# Side-chain swaps in a minibinder for acetylglutamate kinase

A histidine on a loop marks this site on bacterial acetylglutamate kinase. Beside it run helices that offer leucines, alanines, valines and a phenylalanine, mixed with charged and polar residues. An 82-residue minibinder meets this surface with two helices and the loop between them.

Target sequence: MLWSNDLDEAVRKAQVLVEALNWIRRFRGKYVVIKLGGSTLEDRDAINKFLTDVIFMETVGMHPVIVHGGGKAINKAVEAAGIESRWVQGRRYTDPETLQIATDVLAHEICSSLVQEIERQGAQAIGLHFDSENSLIAEKLILKDDSGNPIDLGAVGQVSRVNCDLIKEKCRSGLIPIIPSVGLDENGNRYNINADTAAAAVARDLEVEKLVFLSDVSGIYLDPNDPETLQSHLTIGRVRELIADGTISSGMIPKVEAALEALDVGVHKVHIVDGRKPHTVLLEIYSNTGIGTEIVQ

Starting binder sequence: SEEKEKYRRILLRAAAILLKIVKDWVDETKEFYKNGEITEKEKKEIIQFLKINGYLEMKEAYDMAGVDNFEEEWEKAKVIFQ

Predicted structure:
């Protein structure tokens, strides 16, 4: 168990090193979307090591694109402003004051700090949002109650279209795009967007090689108390069986459902990896077995 | 040859980034030992394995780049494995 996992990781690290220069040819020109979220957003050291992986990908000719949320930082800023949150079907109702706070945290705190760190490491990045160049075209999200009546969430949206030409232009120029989960509609109105669905929309529309969810779990376990039961590769069908028979715990279900939703909208491969361990994106992408879970159709 | 010079810079930059990543894995291995998760023998074996593979990849990048100062640069870099 613990000894076996440490030795297996050492072998995977060696495999990445041995194959690293060969990946230059294999992955040249391939797009990869990485969704940065969960507790990784709160761990500066983990973020910096993740950004080193992203810089490596760009250096060897891949086109990494980062999509991020801001959940806990938004919560703290809303609380600091004295605003009481109202929750509707698990979504924060987003009035104009809440919207301003959320979009400011996303664009001017989190996105800016990621750009600054990439630049500190000697690479180039660009935030793509309402205050720079917007890449997420949004529309208002309207949910319905059990009677079919619309539920007003305020300025909560969903991605209707992605400006892929803009994203590709930045990638080809050697910039790493950083896309906060906020978009504009056709009239320039801002919408707060779920980060997982935003990442899926970007991945679908770019037709990426891989979508990676960087989270606070390593993937899908048959037994969450036994690290040896981590599933490296699963199909959608198998994942649905594991949900139905209760193998996948309640804490994992939101992350697994986000991955399944991405596959349902047309993404080819989705990876779930633990973002708090060093360089897990590199290990997942550049080894055959990986250290997380890959889900395919 | 401008294209050859650009390719050389890409290879050397990729090697430098890989060594930075390898340093983080060496530090992680030392923490596993400190926390009692691995033995001193396992720590030494893992670090030596990373060192050998780091050496081979850095050398390959320098050879592909056609740059002849590899041994000098490796002497500077190998302290990360101490």
């Amino acid at each position: 168990m613990l000894w076996s996992n440490d030795l297996d990781e050492a072998v995977r690290k060696a495999q990445v090193l041995v194959e690293a220069l060969n990946w230059i040819r294999r992955f040249r020109g391939k797009y990869v979307v990485i969704k940065l979220g969960g507790s990784t957003l709160e761990d500066r050291d983990a973020i910096n090591k993740f950004l080193t992986d992203v810089i490596f990908m760009e250096t060897v000719g891949m086109h990494p694109v980062i999509v991020h949320g801001g959940g806990k930082a938004i919560n703290k800023a809303v609380e600091a402003a004295g605003i009481e949150s109202r929750w509707v079907q698990g979504r924060r109702y987003t009035d104009p004051e809440t919207l301003q706070i959320a979009t400011d945290v996303l664009a001017h705190e989190i996105c800016s700090s990621l750009v600054q760190e990439i630049e500190r490491q000697g690479a180039q990045a660009i935030g793509l949002h309402f205050d720079s160049e917007n890449s997420l075209i949004a529309e208002k999200l309207i949910l319905k109650d059990d009677s079919g009546n619309p539920i007003d969430l305020g300025a909560v949206g969903q991605v209707s279209r992605v400006n892929c030409d803009l994203i590709k232009e930045k990638c080809r120029s050697g910039l790493i795009p950083i896309i906060p989960s906020v978009g504009l509609d056709e009239n320039g109105n801002r919408y707060n967007i779920n980060a997982d669905t935003a990442a899926a929309a970007v991945a679908r529309d770019l037709e990426v090689e891989k979508l990676v969810f960087l989270s606070d779990v390593s993937g899908i376990y048959l037994d969450p108390n036994d690290p040896e039961t981590l599933q490296s590769h699963l199909t959608i069908g198998r994942v649905r069986e594991l949900i139905a028979d209760g193998t996948i715990s309640s804490g994992m279900i939101p992350k697994v459902e986000a991955a399944l939703e991405a596959l349902d909208v047309g993404v080819h491969k989705v990876h779930i990896v633990d973002g708090r361990k060093p360089h897990t994106v590199l290990l997942e992408i550049y080894s055959n077995t990986g250290i997380g879970t890959e889900i395919v159709q | 040859s401008e294209e050859k010079e650009k390719y050389r810079r890409i290879l050397l930059r990729a090697a430098a980034i890989l060594l930075k990543i390898v340093k983080d894995w060496v530090d992680e291995t030392k923490e596993f030992y400190k926390n009692g998760e691995i033995t001193e023998k396992e720590k030494k074996e893992i670090i030596q394995f990373l060192k050998i593979n780091g050496y081979l990849e850095m050398k390959e990048a320098y050879d592909m780049a056609g740059v002849d100062n590899f041994e000098e640069e490796w002497e500077k870099a190998k302290v990360i494995f101490q």

All structures and binding outcomes here are computed predictions, not measurements. Each mutant is made from the current lead, the best design up to that point, and compared with it.

## Helix 1 at the target's loop, with swaps on helix 2

What happens when E28Y puts an aromatic ring in place of a glutamate on binder helix 1?

The mutant scores far below the starting design, and the swap is dropped. Binder Glu28 forms a salt bridge with target Lys13 and rests against Pro278, although it also lies near the like charge of target Glu9. With tyrosine, the binder cannot be placed reliably. Losing the charge pair while adding a bulky ring probably costs more than relieving the repulsion gains.

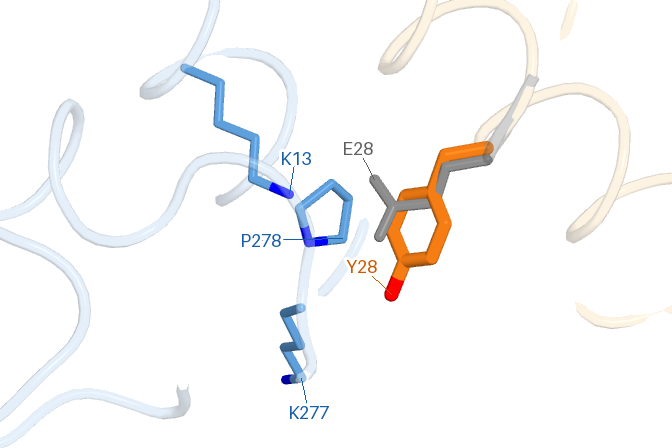
The E28Y swap, with the old side chain in gray, the new one in orange, and target Lys13, Lys277 and Pro278 in blue. In every panel, a dashed line is a polar contact in that particular model; a bond that most other predictions lack is treated as absent in the text.

How does E28D fare together with N53Y and E57V on helix 2?

This combination ranks far worse, so the starting design remains the current lead. Aspartate keeps the charge of binder Glu28 but has less reach toward target Lys13. Binder Asn53, which lies against target Ala14 and Val18, becomes much larger, while binder Glu57, against target Leu17 and Val18, becomes short and branched. No dependable binding arrangement emerges, and the blame cannot be assigned to any one swap.

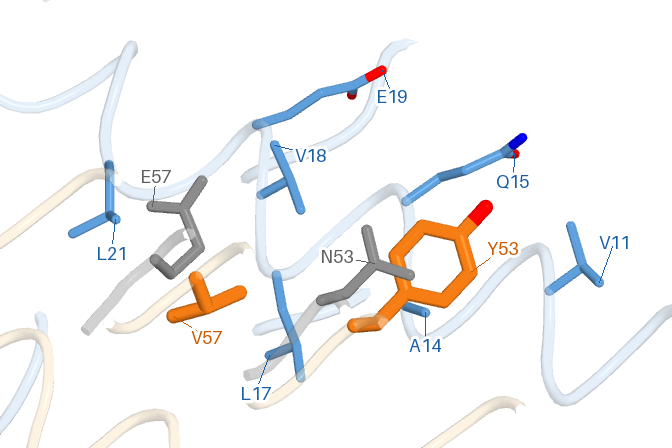
The E57V and N53Y swaps beside target Ala14, Leu17, Val18 and Leu21.

What follows from W25D, which exchanges a helix 1 tryptophan for aspartate?

Predicted affinity decreases sharply, and Trp25 stays. This binder residue spans target Lys13, Leu17, His279 and Leu283, linking a helix to the loop region. The mutant has no trustworthy position on the target. A small carboxylate presumably leaves the leucines uncovered and brings a charge to a place where shedding water is costly.

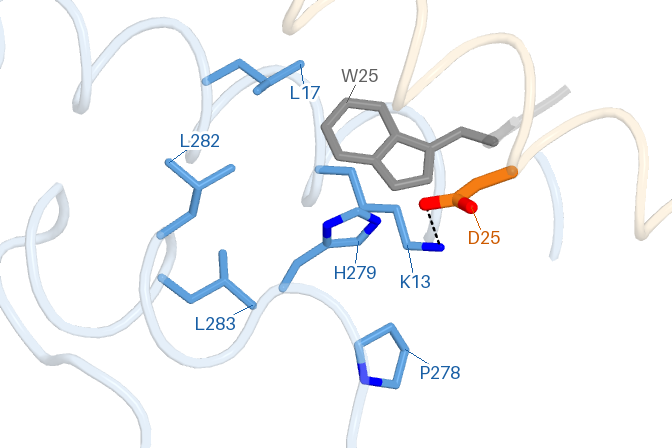
The W25D swap among target Lys13, Leu17, His279 and Leu283.

What if I21N, I46S and A61S make positions on both helices polar?

The change is computed to be highly unfavorable and is not kept. Binder Ile21 sits against target Thr52, His279 and Leu282, binder Ile46 covers target Ala10, and binder Ala61 only grazes target Leu21. After the swaps, the prediction settles on no clear complex. Lost hydrophobic packing at the isoleucines is a reasonable explanation, though this mutant cannot separate the three effects.

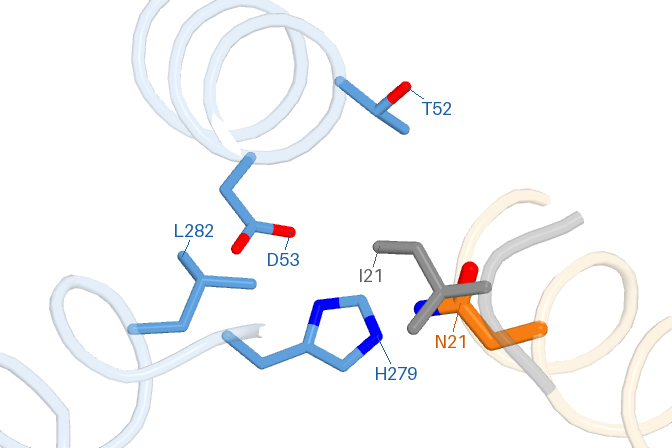
The I21N swap near target Thr52, Asp53, His279 and Leu282.

## Helix 2 along the target's N-terminal segment

What does F49I do by replacing a ring on helix 2 with a branched aliphatic side chain?

It scores above the starting design and becomes the current lead. Binder Phe49 presses against target Ala10, Val11 and Ala14, whereas Ile49 only brushes the two alanines. Meanwhile, binder Ile17 on helix 1 gains contact with target Ile55. The smaller side chain may let the whole binder settle more comfortably, even as its own contact shrinks.

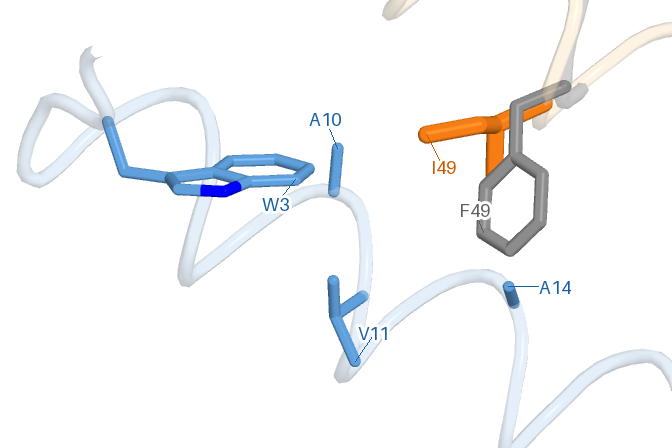
The F49I swap facing target Trp3, Ala10, Val11 and Ala14.

How does E42M, near the start of helix 2, compare?

By the score it is far inferior, and the current lead is unchanged. Binder Glu42 makes only glancing contact with target Ser4 and Leu7, yet methionine leaves the binder without a reliable placement. Such light contacts do not explain so large a loss.

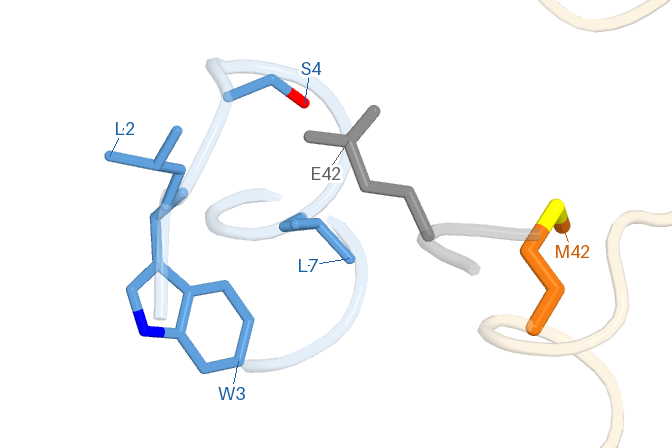
The E42M swap laid onto the earlier design's pose, with target Leu2, Trp3, Ser4 and Leu7.

What happens when I49V trims a carbon from binder position 49?

The mutant ranks about level with the current lead, which keeps Ile49. Valine skims target Ala10 and Ala14 just as isoleucine does, suggesting that either branched side chain suits this stretch of helix.

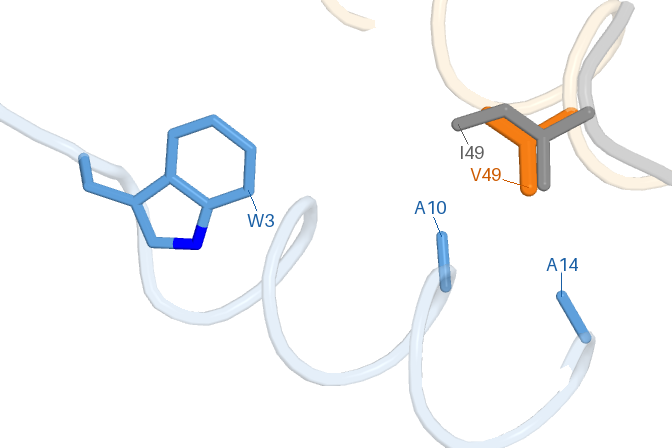
The I49V swap beside target Trp3, Ala10 and Ala14.

## The middle of helix 1

What is the effect of W25F, which substitutes a smaller aromatic ring?

It ranks far worse and is set aside. Binder Phe25 still reaches target Lys13, Leu17, His279 and Leu283, but misses Pro278, which tryptophan touches in the current lead. Elsewhere, binder Glu28, Ile38 and Asn53 lose their packing against target Pro278, Asp6 and Leu17, respectively, while binder Leu50 gains target Ala14. The full indole appears to seat the binder in a way that a single ring cannot.

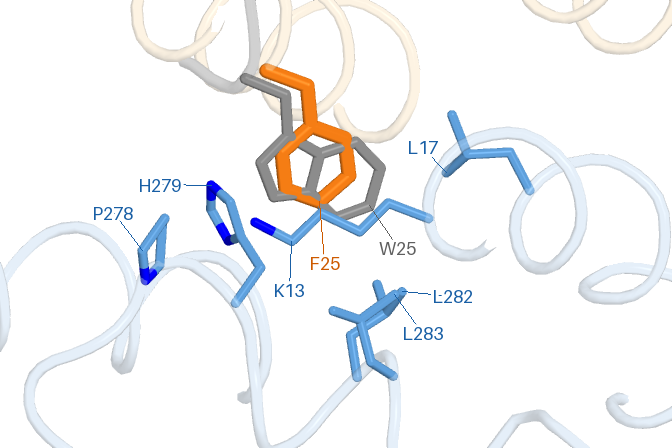
The W25F swap among target Lys13, Leu17, Pro278, His279 and Leu283.

Where does a mutant combining I21V, W25Y and E42L land?

It scores far below the current lead, and none of its swaps is carried forward. Valine shortens the side chain facing target Thr52, His279 and Leu282, tyrosine replaces the indole, and leucine removes the charge near target Ser4. No convincing complex is predicted. Positions 25 and 42 of the binder have each been sensitive to single swaps, so several causes are plausible.

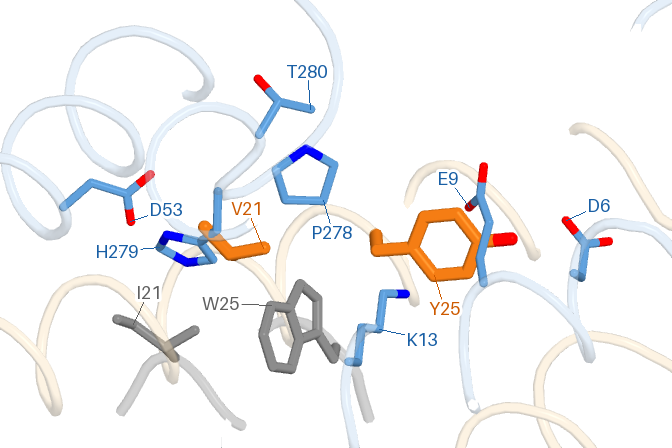
The W25Y and I21V swaps laid onto the earlier design's pose, with target Lys13, Asp53, Pro278 and His279.

What does I21T do on its own?

Predicted affinity decreases greatly, so the binder retains Ile21. Threonine is branched like isoleucine but is shorter and carries a hydroxyl, and with it the binder's position becomes uncertain. This isolated swap suggests that the patch formed by target Thr52, His279 and Leu282 needs a sufficiently large nonpolar partner.

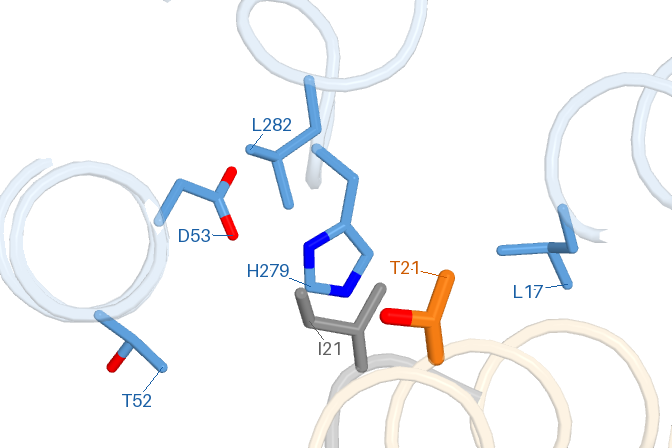
The I21T swap near target Thr52, Asp53, His279 and Leu282.

## The flanks of the interface

What results when F32K places a lysine toward the end of helix 1?

The swap is computed to be strongly favorable and joins F49I in the current lead. Binder Phe32 lies against target Asp6, offering a nonpolar ring to a carboxylate, while Lys32 forms a salt bridge with it. Binder Glu42 also gains a hydrogen bond to target Ser4, and binder Glu57 loses one to the backbone of target Leu21. Matching the acid with a positive charge is the likeliest source of the gain.

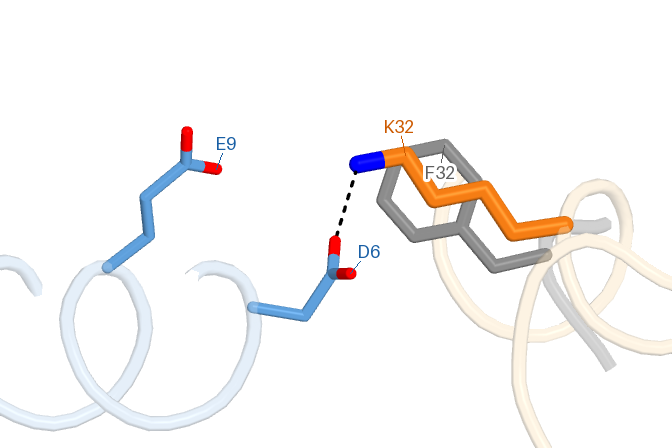
The F32K swap beside target Asp6 and Glu9.

How does the design respond to E57A on helix 2?

It scores about the same, and the current lead stays as it is. Binder Glu57 contacts target Leu17 and Leu21, and alanine keeps only Leu17. Binder Leu11 and Leu18 also lose their contacts with target Leu21 and Leu17, respectively. The glutamate's length and charge seem to bring little net benefit.

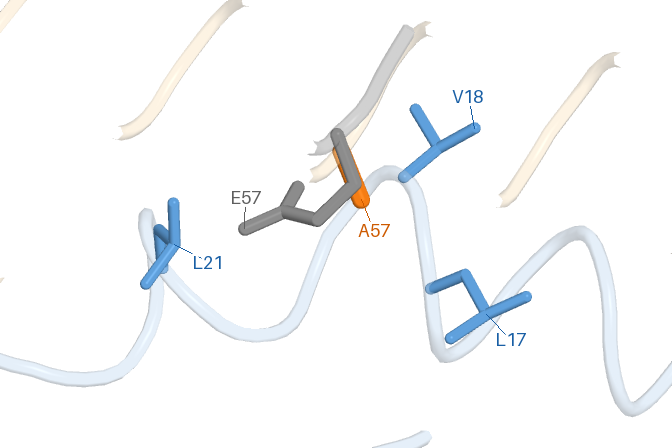
The E57A swap facing target Leu17, Val18 and Leu21.

What comes of making K20Q, E28I and G54V together?

The mutant is inferior by the score and is discarded. Binder Lys20 donates a hydrogen bond to target Gln121, despite the nearby positive charge of target Arg120, whereas Gln20 finds no lasting partner. Binder Ile28 still meets target Pro278 but cannot pair with Lys13. Binder Val54, like the glycine before it, hardly reaches target Leu17. The lost polar interactions probably account for the decline, though their shares are unknown.

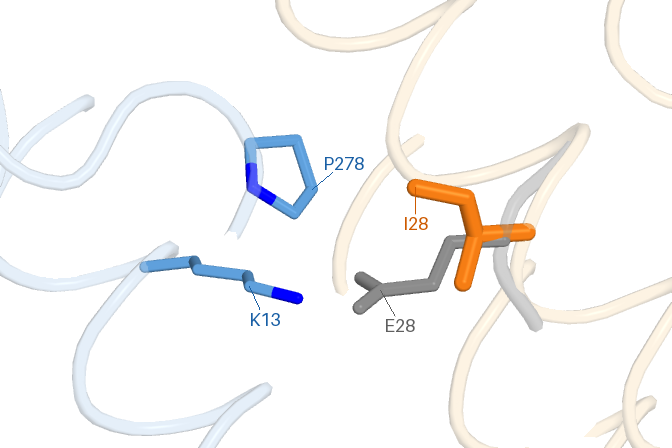
The E28I swap beside target Lys13 and Pro278.

How do N53G, E57A and E60K perform together along helix 2?

This mutant ranks better and becomes the current lead. Binder Glu60 only brushes target Val18 and Asn22, but Lys60 lies against target Leu21 and forms hydrogen bonds to Asn22 and the backbone of Val18. Binder Gly53 loosens the asparagine's contact with target Ala14 and Leu17, and binder Ala57 keeps target Leu17 while giving up Leu21.

Elsewhere, binder Leu18, Trp25 and Ile49 gain contacts with target Leu282, Pro278 and Val11, respectively, while binder Leu11 loses target Leu21. Since E57A alone is neutral, the benefit probably involves the lysine's new bonds, the room left by glycine, or the swaps acting together.

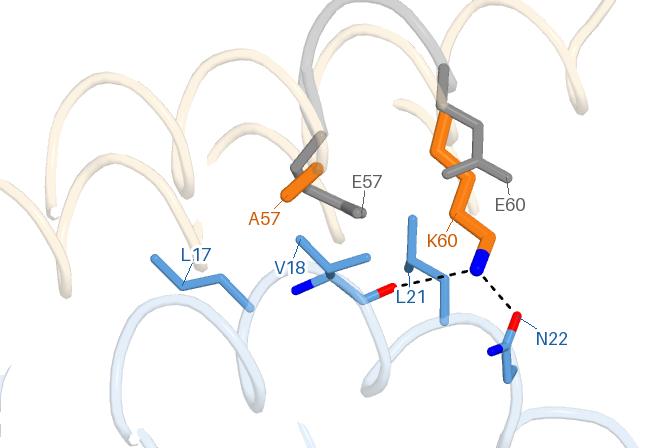
The E57A and E60K swaps near target Leu17, Val18, Leu21 and Asn22.

## The whole interface

The best design overall carries F32K, F49I, N53G, E57A and E60K. It ranks far better than the start, and its interface is predicted with confidence.

Final binder sequence: SEEKEKYRRILLRAAAILLKIVKDWVDETKEKYKNGEITEKEKKEIIQILKIGGYLAMKKAYDMAGVDNFEEEWEKAKVIFQ

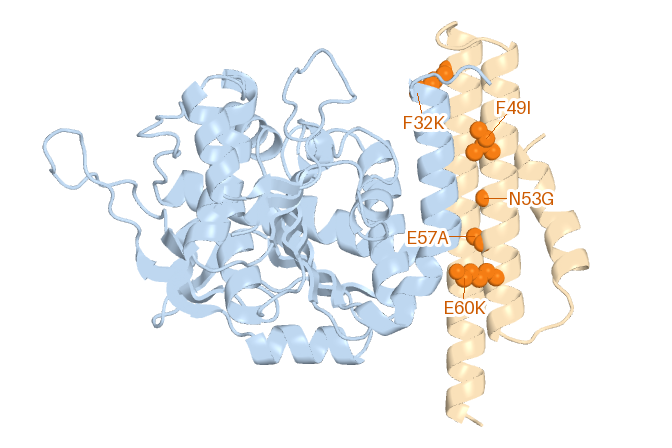
The final complex, with the target in pale blue, the binder in pale orange, and side chains that differ from the start as orange spheres.

The predictions favor a hydrophobic center on binder helix 1, with Ile21 against target Thr52, His279 and Leu282, and Trp25 reaching from target Leu17 to the Pro278 loop. Binder Ile17 and Leu18 extend this surface over target Phe56, although neither is varied here. Around the center, the favored binder side chains are complementary and polar: Lys32 for target Asp6, Glu28 for target Lys13, Glu42 for target Ser4 and, less certainly, Lys20 for target Gln121.

On binder helix 2, the predictions prefer isoleucine or valine to phenylalanine at position 49, and they favor small residues at 53 and 57 in combination with Lys60. They disfavor shrinking binder Trp25, making Ile21 polar, replacing Glu28 or Glu42 with uncharged hydrophobic side chains, and presenting a phenyl ring to target Asp6 where a lysine can pair with it.